# Refining a nanobody against ribosomal protein bS20

The starting design is a 113-residue nanobody that sits against a helical surface of small ribosomal subunit protein bS20 from Myxococcia. All structures and outcomes here are computed predictions, and no binding has been measured.

Target sequence: MANHKDALKRNRQNIKRRMRNRHYRTMMRNRIKKLRALIDAGDKAAAEAALPETVSMIQRVAQKGIIHKRQAARRVSRLSHAVNGMG

Starting nanobody: QVQLVESGGGLVQPGRSLRLSCAASGYNSKHGLDAWYRQAPGKQRELVASILSKDMTNYADSVKGRFTISRDNGKNTVYLQMNSLKPEDTAVYYCNVGFISYWGQGTQVTVSS

A model of the two together, with the target as the first chain:
């Protein structure tokens, strides 16, 4: 029979990983929400200032495998385009 | 100060290919989204392709499967390979590197019989 201690250790590691991934996903969503609010308010200067950090977070989350890289690329492109188009 | 030089444009027949290059200097690449835009006469500038990393790219629907954006490691150069060119691809093409505000003069692409 497999070692019971090894099964418990793997379970604890899985729980920690899921909590870390949820934390990163929440941080990413909060940054995107904040940037979108600045875009909606027409505050181009603040939106431009917030864009690099938002893109960095999205890229980091995708590199960790938490979201698909194709989704990250599309989201970054759309956010950057929206900020560039503010008038 | 960021400096951008687009090149590789020209007059070509429909169905032919062109490869655009964008050499950037003064650009810090640590968080850069690089992109190609185009603007046809009387139209708004539109996003054509963007690249965050080799496996994080995005394309306009009108160019998917025909155009490929890439970036050269270490040369700070962004490319746009344009295959199966159509008359509606006629425009001035601009690159944009990093996080905005700097546009080059662009390179003219004309696709005509």
């Amino acid at each position: 029979m497999a070692n019971h201690k090894d099964a418990l250790k793997r379970n604890r590691q899985n729980i920690k990983r899921r909590m870390r991934n949820r934390h990163y996903r929440t941080m990413m969503r909060n940054r995107i929400k904040k940037l979108r609010a600045l875009i909606d308010a027409g505050d181009k200067a603040a939106a431009e200032a917030a864009l690099p950090e938002t893109v960095s977070m999205i890229q980091r989350v995708a590199q960790k495998g938490i979201i698909h890289k194709r989704q990250a690329a599309r989201r970054v492109s759309r956010l950057s385009h929206a900020v560039n188009g503010m008038g | 100060q960021v400096q951008l030089v687009e090149s590789g444009g020209g007059l070509v027949q429909p169905g032919r290919s062109l490869r655009l290059s964008c050499a950037a200097s003064g650009y810090n690449s640590k968080h850069g989204l690089d992109a190609w835009y185009r603007q046809a006469p009387g139209k708004q500038r539109e996003l054509v392709a963007s690249i965050l990393s080799k496996d994080m790219t995005n394309y306009a629907d009108s160019v998917k499967g025909r155009f490929t954006i890439s970036r050269d490691n270490g040369k700070n150069t962004v490319y746009l390979q344009m295959n199966s060119l159509k008359p509606e691809d006629t425009a001035v093409y601009y690159c944009n590197v990093g996080f905005i505000s700097y546009w080059g003069q662009g390179t003219q692409v004309t696709v005509s019989s």

Residues are numbered sequentially along each chain, not by an antibody scheme. The nanobody's Leu33 (CDR1), Leu52 (CDR2) and Phe99 (CDR3) cover a hydrophobic patch formed by target Leu51, Pro52, Val55 and Val76. In CDR2, Met56 lies along the stretch from target Gln59 to Ala73, Asp55 pairs with target Lys69, and Ser50 and Asn58 hydrogen-bond to target Ser77. Framework Tyr37 hydrogen-bonds to target Asn84.

Each step alters the best nanobody so far, called the current lead, and is judged against it.

## Step 1: S50T

Ser50, which hydrogen-bonds to target Ser77, gains a methyl group by becoming threonine. The change is expected to enhance affinity and is carried forward. Thr50 rests against target Ser77 without the hydrogen bond, while framework Leu47 now meets target His81. Close fit may matter more here than that bond.

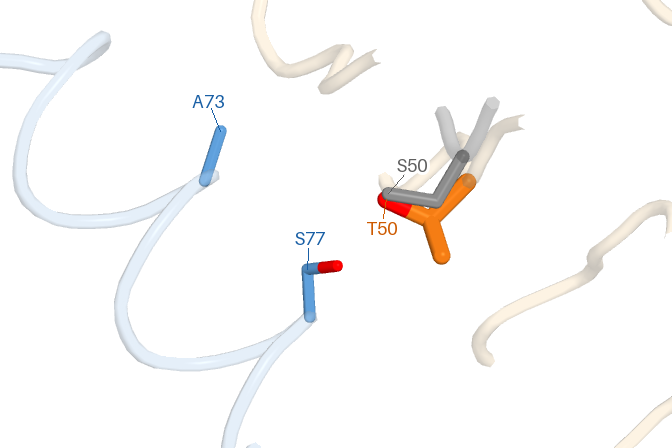
S50T near target Ala73 and Ser77, with the old side chain gray, the new one orange and target residues blue. Here and below, any dashes link polar atoms that lie close in one sampled model; the text goes by what most predictions agree on, which may be fewer bonds.

## Step 2: N96T

Asn96 in CDR3 only grazes target Asn84. With threonine there, the nanobody is predicted to bind far worse, and the current lead stands. No reliable complex emerges, and so faint an original contact does not explain the loss. A branched side chain may disturb the base of the loop.

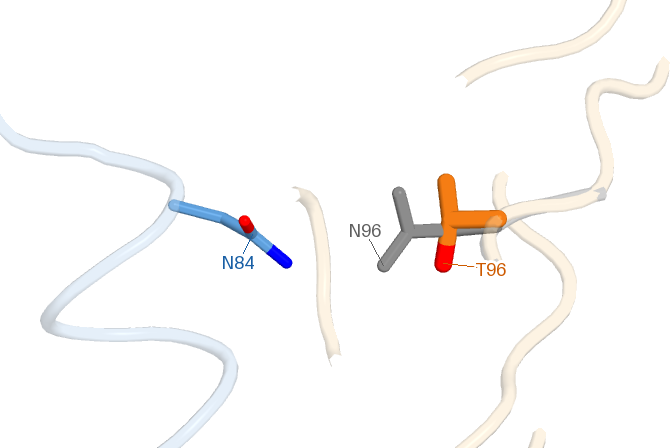
N96T laid onto the earlier design's pose, beside target Asn84.

## Step 3: T50S/L52Y

Thr50, against target Ser77, reverts to serine, and tyrosine replaces Leu52, which touches target Val55, Gln59 and Val76. The pair is expected to reduce affinity greatly and is dropped. The nanobody can no longer be placed with confidence. Since the starting design accommodates Ser50, crowding by the tyrosine ring is the likelier cause, though it is not tested alone.

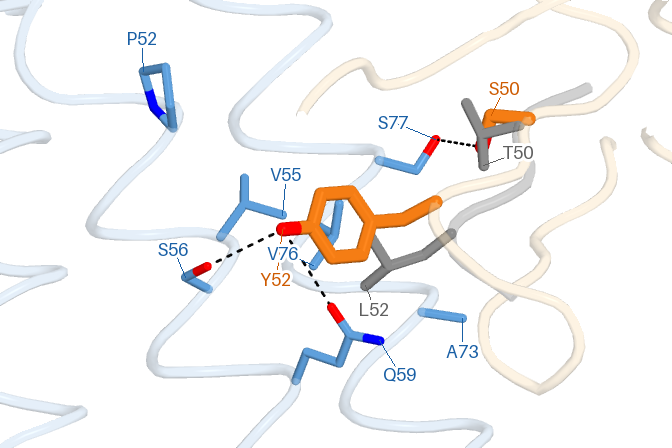
T50S/L52Y with target Val55, Gln59, Val76 and Ser77.

## Step 4: N58D/F99Y

Asn58, which contacts target Ala73, Arg74 and Ser77, becomes aspartate. Phe99, over target Leu51, Pro52 and Val55, becomes tyrosine. This variant is predicted to bind better and becomes the current lead.

Asp58 keeps the hydrogen bond to target Ser77 and adds a salt bridge to target Arg74, while Tyr99 has the same neighbours as before. Aspartate supplies a complementary charge with almost no change in shape, a plausible source of the gain, although the two changes are not separated.

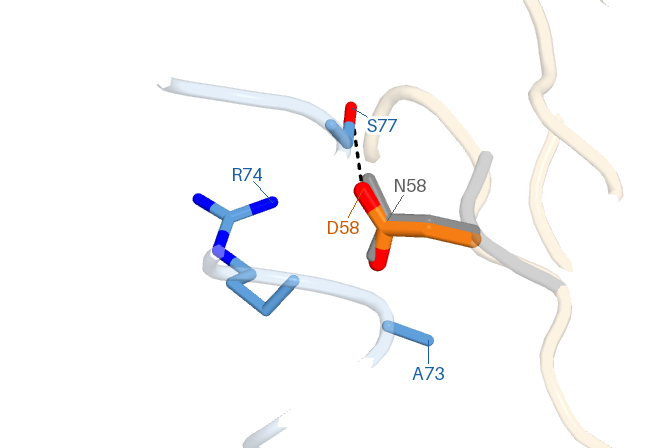
N58D beside target Ala73, Arg74 and Ser77.

## Step 5: L52M

Leu52, nestled among target Val55, Gln59 and Val76, gives way to the longer, unbranched methionine. The result is predicted to bind worse, so leucine stays. Met52 trades target Gln59 for Ala72 and Ala73, and the nanobody's Met56 picks up target Gln63. These contacts offer no clear reason for the decline.

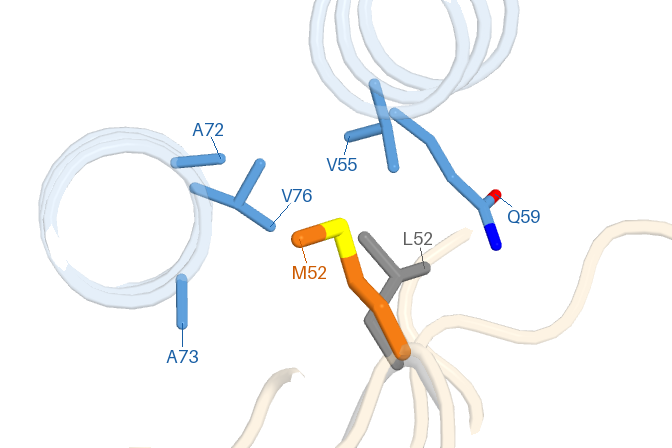
L52M among target Val55, Gln59, Ala72, Ala73 and Val76.

## Step 6: D58E

Asp58, bonded to target Arg74 and Ser77, is lengthened to glutamate. This is expected to reduce affinity and is not kept. Glu58 touches the same residues but forms neither the salt bridge nor the hydrogen bond. The extra methylene apparently carries the carboxylate out of position, so charge alone seems insufficient.

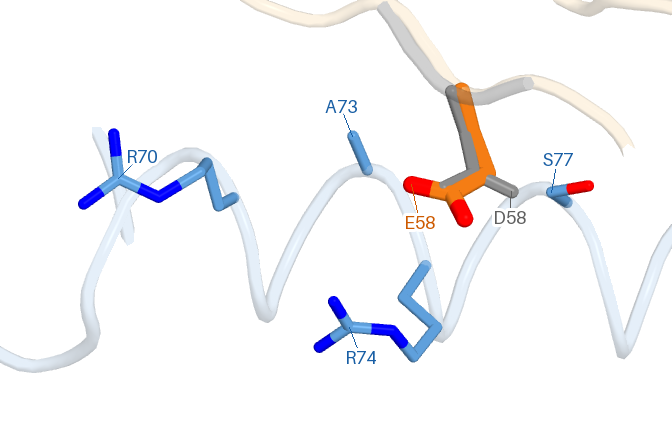
D58E with target Arg70, Ala73, Arg74 and Ser77.

## Step 7: H31S/L52M/Y99F

His31 in CDR1, which has no consistent target partner, becomes serine. Leu52, on target Val55, Gln59 and Val76, becomes methionine, and Tyr99, on target Leu51, Pro52 and Val55, returns to phenylalanine. The combination is predicted to bind worse and is set aside.

Ser31 merely brushes the target, and Phe99 retains the tyrosine's contacts. Met52 leaves target Val55 and Gln59 for Ala72 and Ala73, while nanobody Met56 loses target Ala62. Poorer coverage of the hydrophobic patch may contribute.

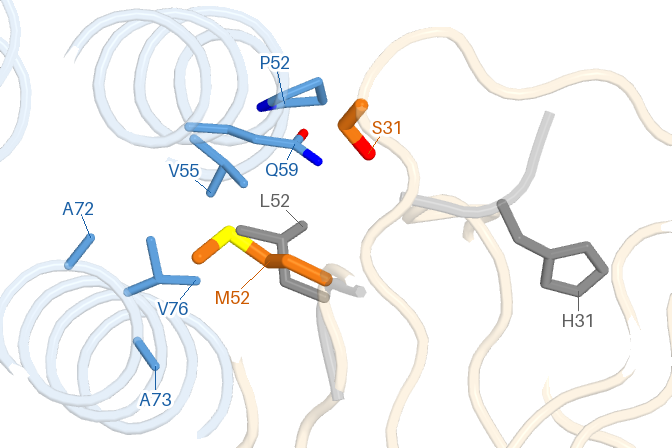
H31S and L52M with target Pro52, Val55, Gln59, Ala72, Ala73 and Val76.

## Step 8: T50S/S53G/D55G

Three CDR2 residues shrink: Thr50 against target Ser77, Ser53 at the edge of target Gln59, and Asp55, salt-bridged to target Lys69. Together the changes are expected to reduce affinity sharply, and none is retained. No dependable binding pose results. The missing charge and the flexibility of two glycines could both be responsible.

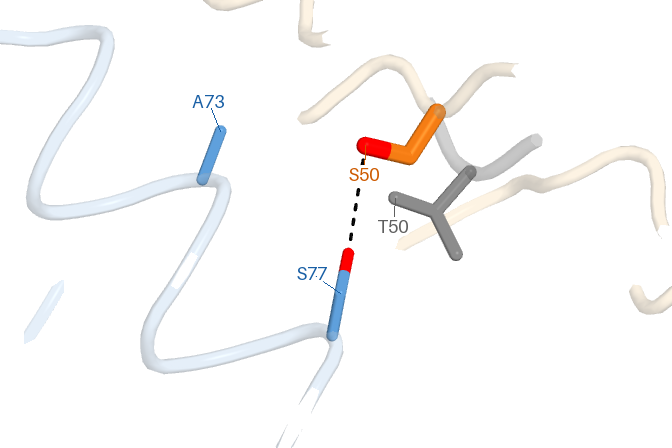
T50S next to target Ala73 and Ser77.

## Step 9: L33I/M56F

Isoleucine replaces Leu33, which touches target Val76, and phenylalanine replaces Met56, which lies against target Gln59, Ala62 and Lys69. The variant is predicted to bind much worse, leaving the current lead in place. Its placement is too uncertain to assign contacts. Both residues remain hydrophobic, which points to a problem of shape at one site or both.

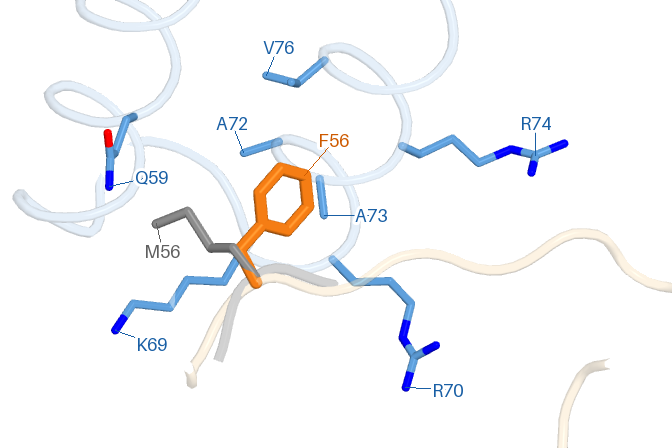
M56F laid onto the earlier design's pose, near target Gln59, Lys69 and Ala73.

## Step 10: L52M/Y99F/S101K

Leu52, contacting target Val55, Gln59 and Val76, again becomes methionine, and Tyr99, over target Leu51, Pro52 and Val55, becomes phenylalanine. Ser101 in CDR3, just within reach of target Lys44 and Glu48, becomes lysine. This set is expected to enhance affinity, and all three changes enter the current lead.

Met52 now holds all of leucine's partners and adds target Ala72 and Ala73. Phe99 releases target Leu51, but its neighbour Ile100 gains target Leu51 and Val83, and framework Tyr37 settles against target Asn84. Lys101 makes no lasting contact. Since L52M/Y99F also appears in step 7, the benefit seems to depend on context, perhaps through a small shift in CDR3, and cannot be assigned to one change.

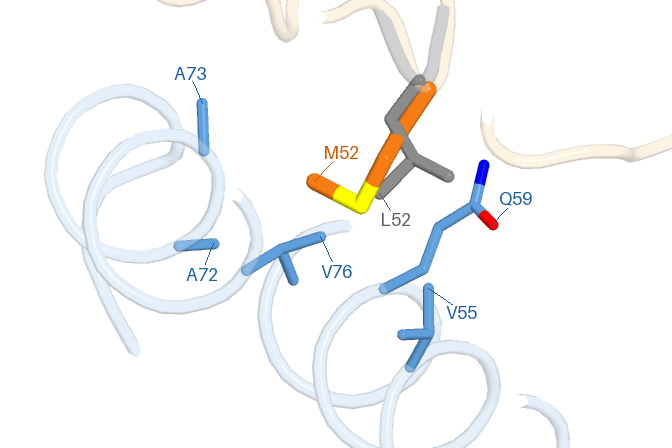
L52M with target Val55, Gln59, Ala72, Ala73 and Val76.

## Step 11: L33F/S53G/D58G

Leu33, now touching target Val55 and Val76, becomes phenylalanine. Glycine replaces both Ser53, which skims target Gln59, and Asp58, the partner of target Arg74 and Ser77. The design is predicted to bind far worse and is discarded. No convincing complex forms in the model. Glycine cannot make the salt bridge, and a crowded patch or looser loop may add to the cost.

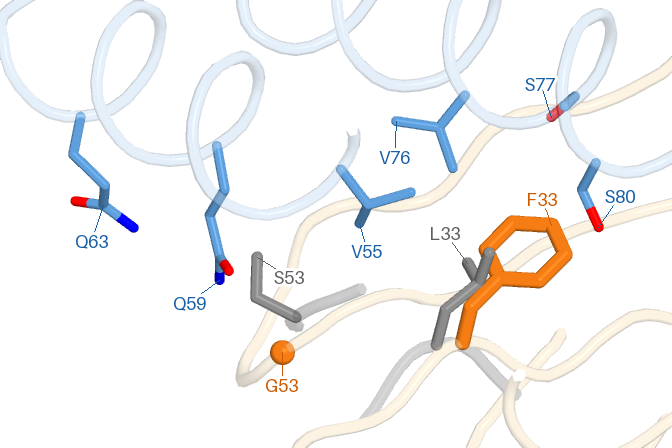
L33F and S53G with target Val55, Gln59, Gln63 and Val76.

## Step 12: S53F

Ser53, in marginal contact with target Gln59, becomes a bulky phenylalanine. This is expected to reduce affinity severely, so serine remains. The ring lies against target Gln59 and Gln63, but nanobody Met52 loses target Val55, and the salt bridge from Asp55 to target Lys69 breaks. Making room for the ring seems to displace CDR2 from more valuable contacts.

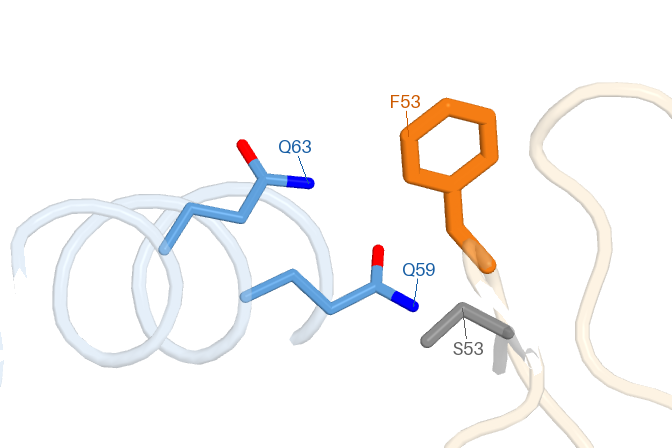
S53F beside target Gln59 and Gln63.

## Step 13: L33P

Proline takes the place of Leu33, which spans target Val55 and Val76. The variant is predicted to bind much worse and is not adopted. Pro33 reaches only target Val76. Although Thr50 gains a hydrogen bond to target Ser77, Met52 loses target Val55 and Ala72, and Tyr37 loses its packing against target Asn84. Proline's short reach and constrained backbone probably unsettle the surrounding interface.

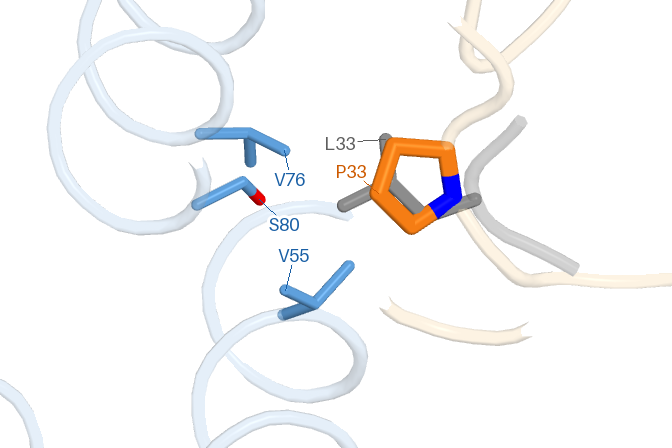
L33P with target Val55, Val76 and Ser80.

## Step 14: D55L

Asp55, paired with target Lys69, becomes leucine, which is similarly branched but uncharged. The change is expected to reduce affinity, and aspartate is kept. Leu55 still touches the lysine but cannot form a salt bridge. With no other contact changing, this suggests that the charge itself is useful.

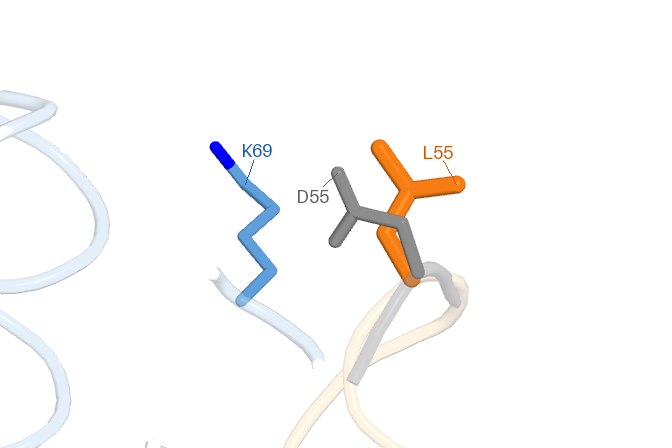
D55L beside target Lys69.

## Step 15: M52Y/D55G/I100L

Met52, in the patch around target Val55 and Val76, becomes tyrosine, and Asp55, opposite target Lys69, becomes glycine. Leucine replaces Ile100, which contacts target Leu51, Ser80, Val83 and Asn84. The nanobody is predicted to bind far worse, so the current lead holds. There is no trustworthy pose to inspect. Tyr52 and Gly55 each appear in an earlier large loss, but the individual effects remain unresolved.

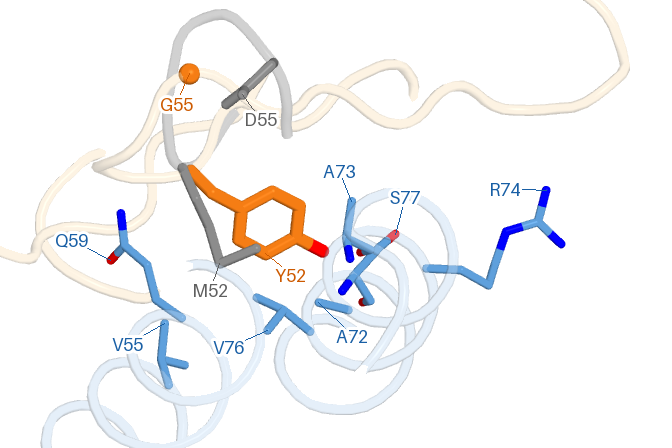
M52Y and D55G laid onto the earlier design's pose, near target Val55, Gln59, Ala73 and Val76.

## Step 16: T57L/D58R/F99Y

Thr57, lightly touching target Ala73, becomes leucine. Asp58, bridged to target Arg74, becomes arginine, and Phe99, on target Pro52 and Val55, becomes tyrosine. These changes are expected to reduce affinity greatly and are left behind. The binding geometry is uncertain, but repulsion between the new arginine and target Arg74 is a reasonable suspect, particularly as an earlier lead tolerates Tyr99.

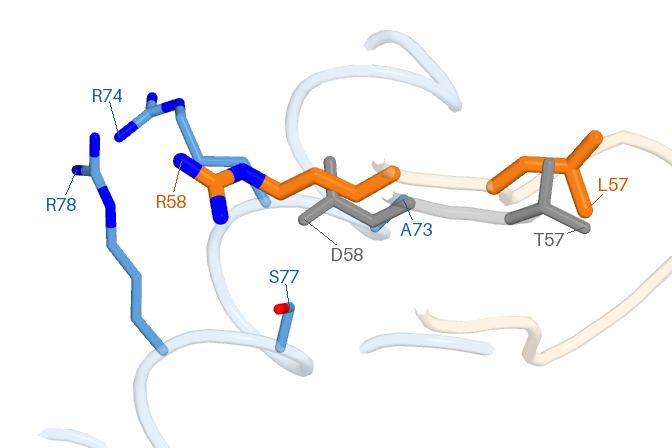
T57L and D58R with target Ala73, Arg74, Ser77 and Arg78.

## Step 17: S53K/N96L

Lysine replaces Ser53, at the fringe of target Gln59, and leucine replaces Asn96, which in the current lead hydrogen-bonds to target Asn84. This variant is predicted to bind much worse and goes no further.

Both new side chains only graze the target, and the hydrogen bond disappears. Nanobody Lys101 gains a salt bridge to target Glu48, but Tyr37, Met52 and Asp55 lose their packing on target Asn84, Val55 and Lys69, respectively. These scattered losses apparently outweigh the new charge pair.

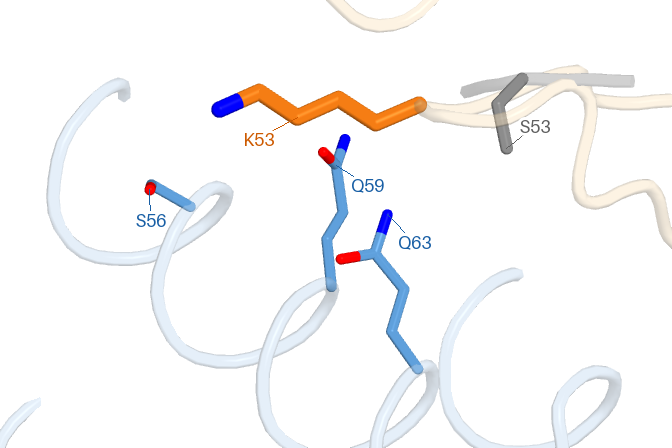
S53K near target Ser56, Gln59 and Gln63, with the old nanobody laid onto the new pose.

## Step 18: S53Q/D55Q/Y59K

Glutamine replaces both Ser53, near target Gln59, and Asp55, salt-bridged to target Lys69. Tyr59, in faint contact with target Arg74, becomes lysine. The trio is expected to reduce affinity, and the current lead is unchanged. Gln53 rests on target Gln59, but Gln55 and Lys59 find no stable partners, and Met52 slips off target Val55. As in step 12, a new peripheral contact seems not to repay the lost ones.

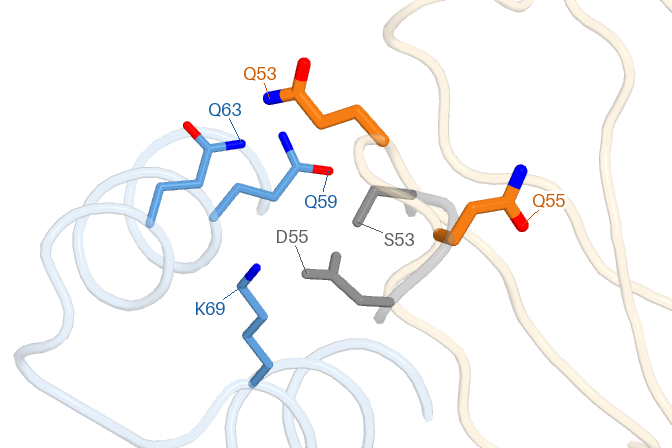
S53Q and D55Q with target Gln59, Gln63 and Lys69.

## The resulting design

The best design overall comes from step 10 and carries S50T/L52M/N58D/S101K, with position 99 back at its original phenylalanine. It is predicted to bind far better than the starting nanobody, and its interface is modelled with confidence.

Final nanobody: QVQLVESGGGLVQPGRSLRLSCAASGYNSKHGLDAWYRQAPGKQRELVATIMSKDMTDYADSVKGRFTISRDNGKNTVYLQMNSLKPEDTAVYYCNVGFIKYWGQGTQVTVSS

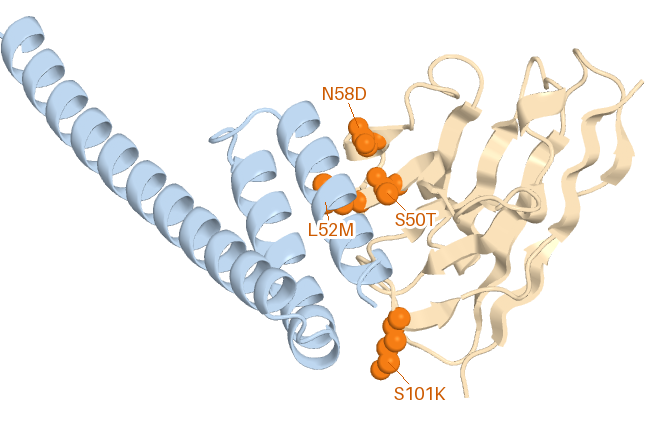
The whole final complex, with the target pale blue, the nanobody pale orange and side chains that differ from the start as orange spheres.

## What this target wants from a binder

The predictions favor nonaromatic hydrophobic side chains over target Val55 and Val76: leucine at nanobody position 33, and leucine or methionine at 52, depending on the accompanying changes. The nanobody's Phe99 and Ile100 extend that cover to target Leu51, Pro52 and Val83, while its Met56 lies against target Gln59, Gln63 and Lys69.

Around this core, they favor aspartates at 55 and 58, facing target Lys69 and Arg74, with length as well as charge mattering at 58. Threonine suits position 50, serine suits 53, and asparagine at 96 joins framework Tyr37 in hydrogen-bonding to target Asn84.

Single changes argue against proline at 33, a bulky ring at 53, leucine at 55, glutamate at 58 and threonine at 96. Tyrosine at 52, arginine at 58 and added glycines in CDR2 also look unfavorable, though they appear only in combinations. Throughout, the models favor adding contacts while keeping the hydrophobic core and the salt bridges intact.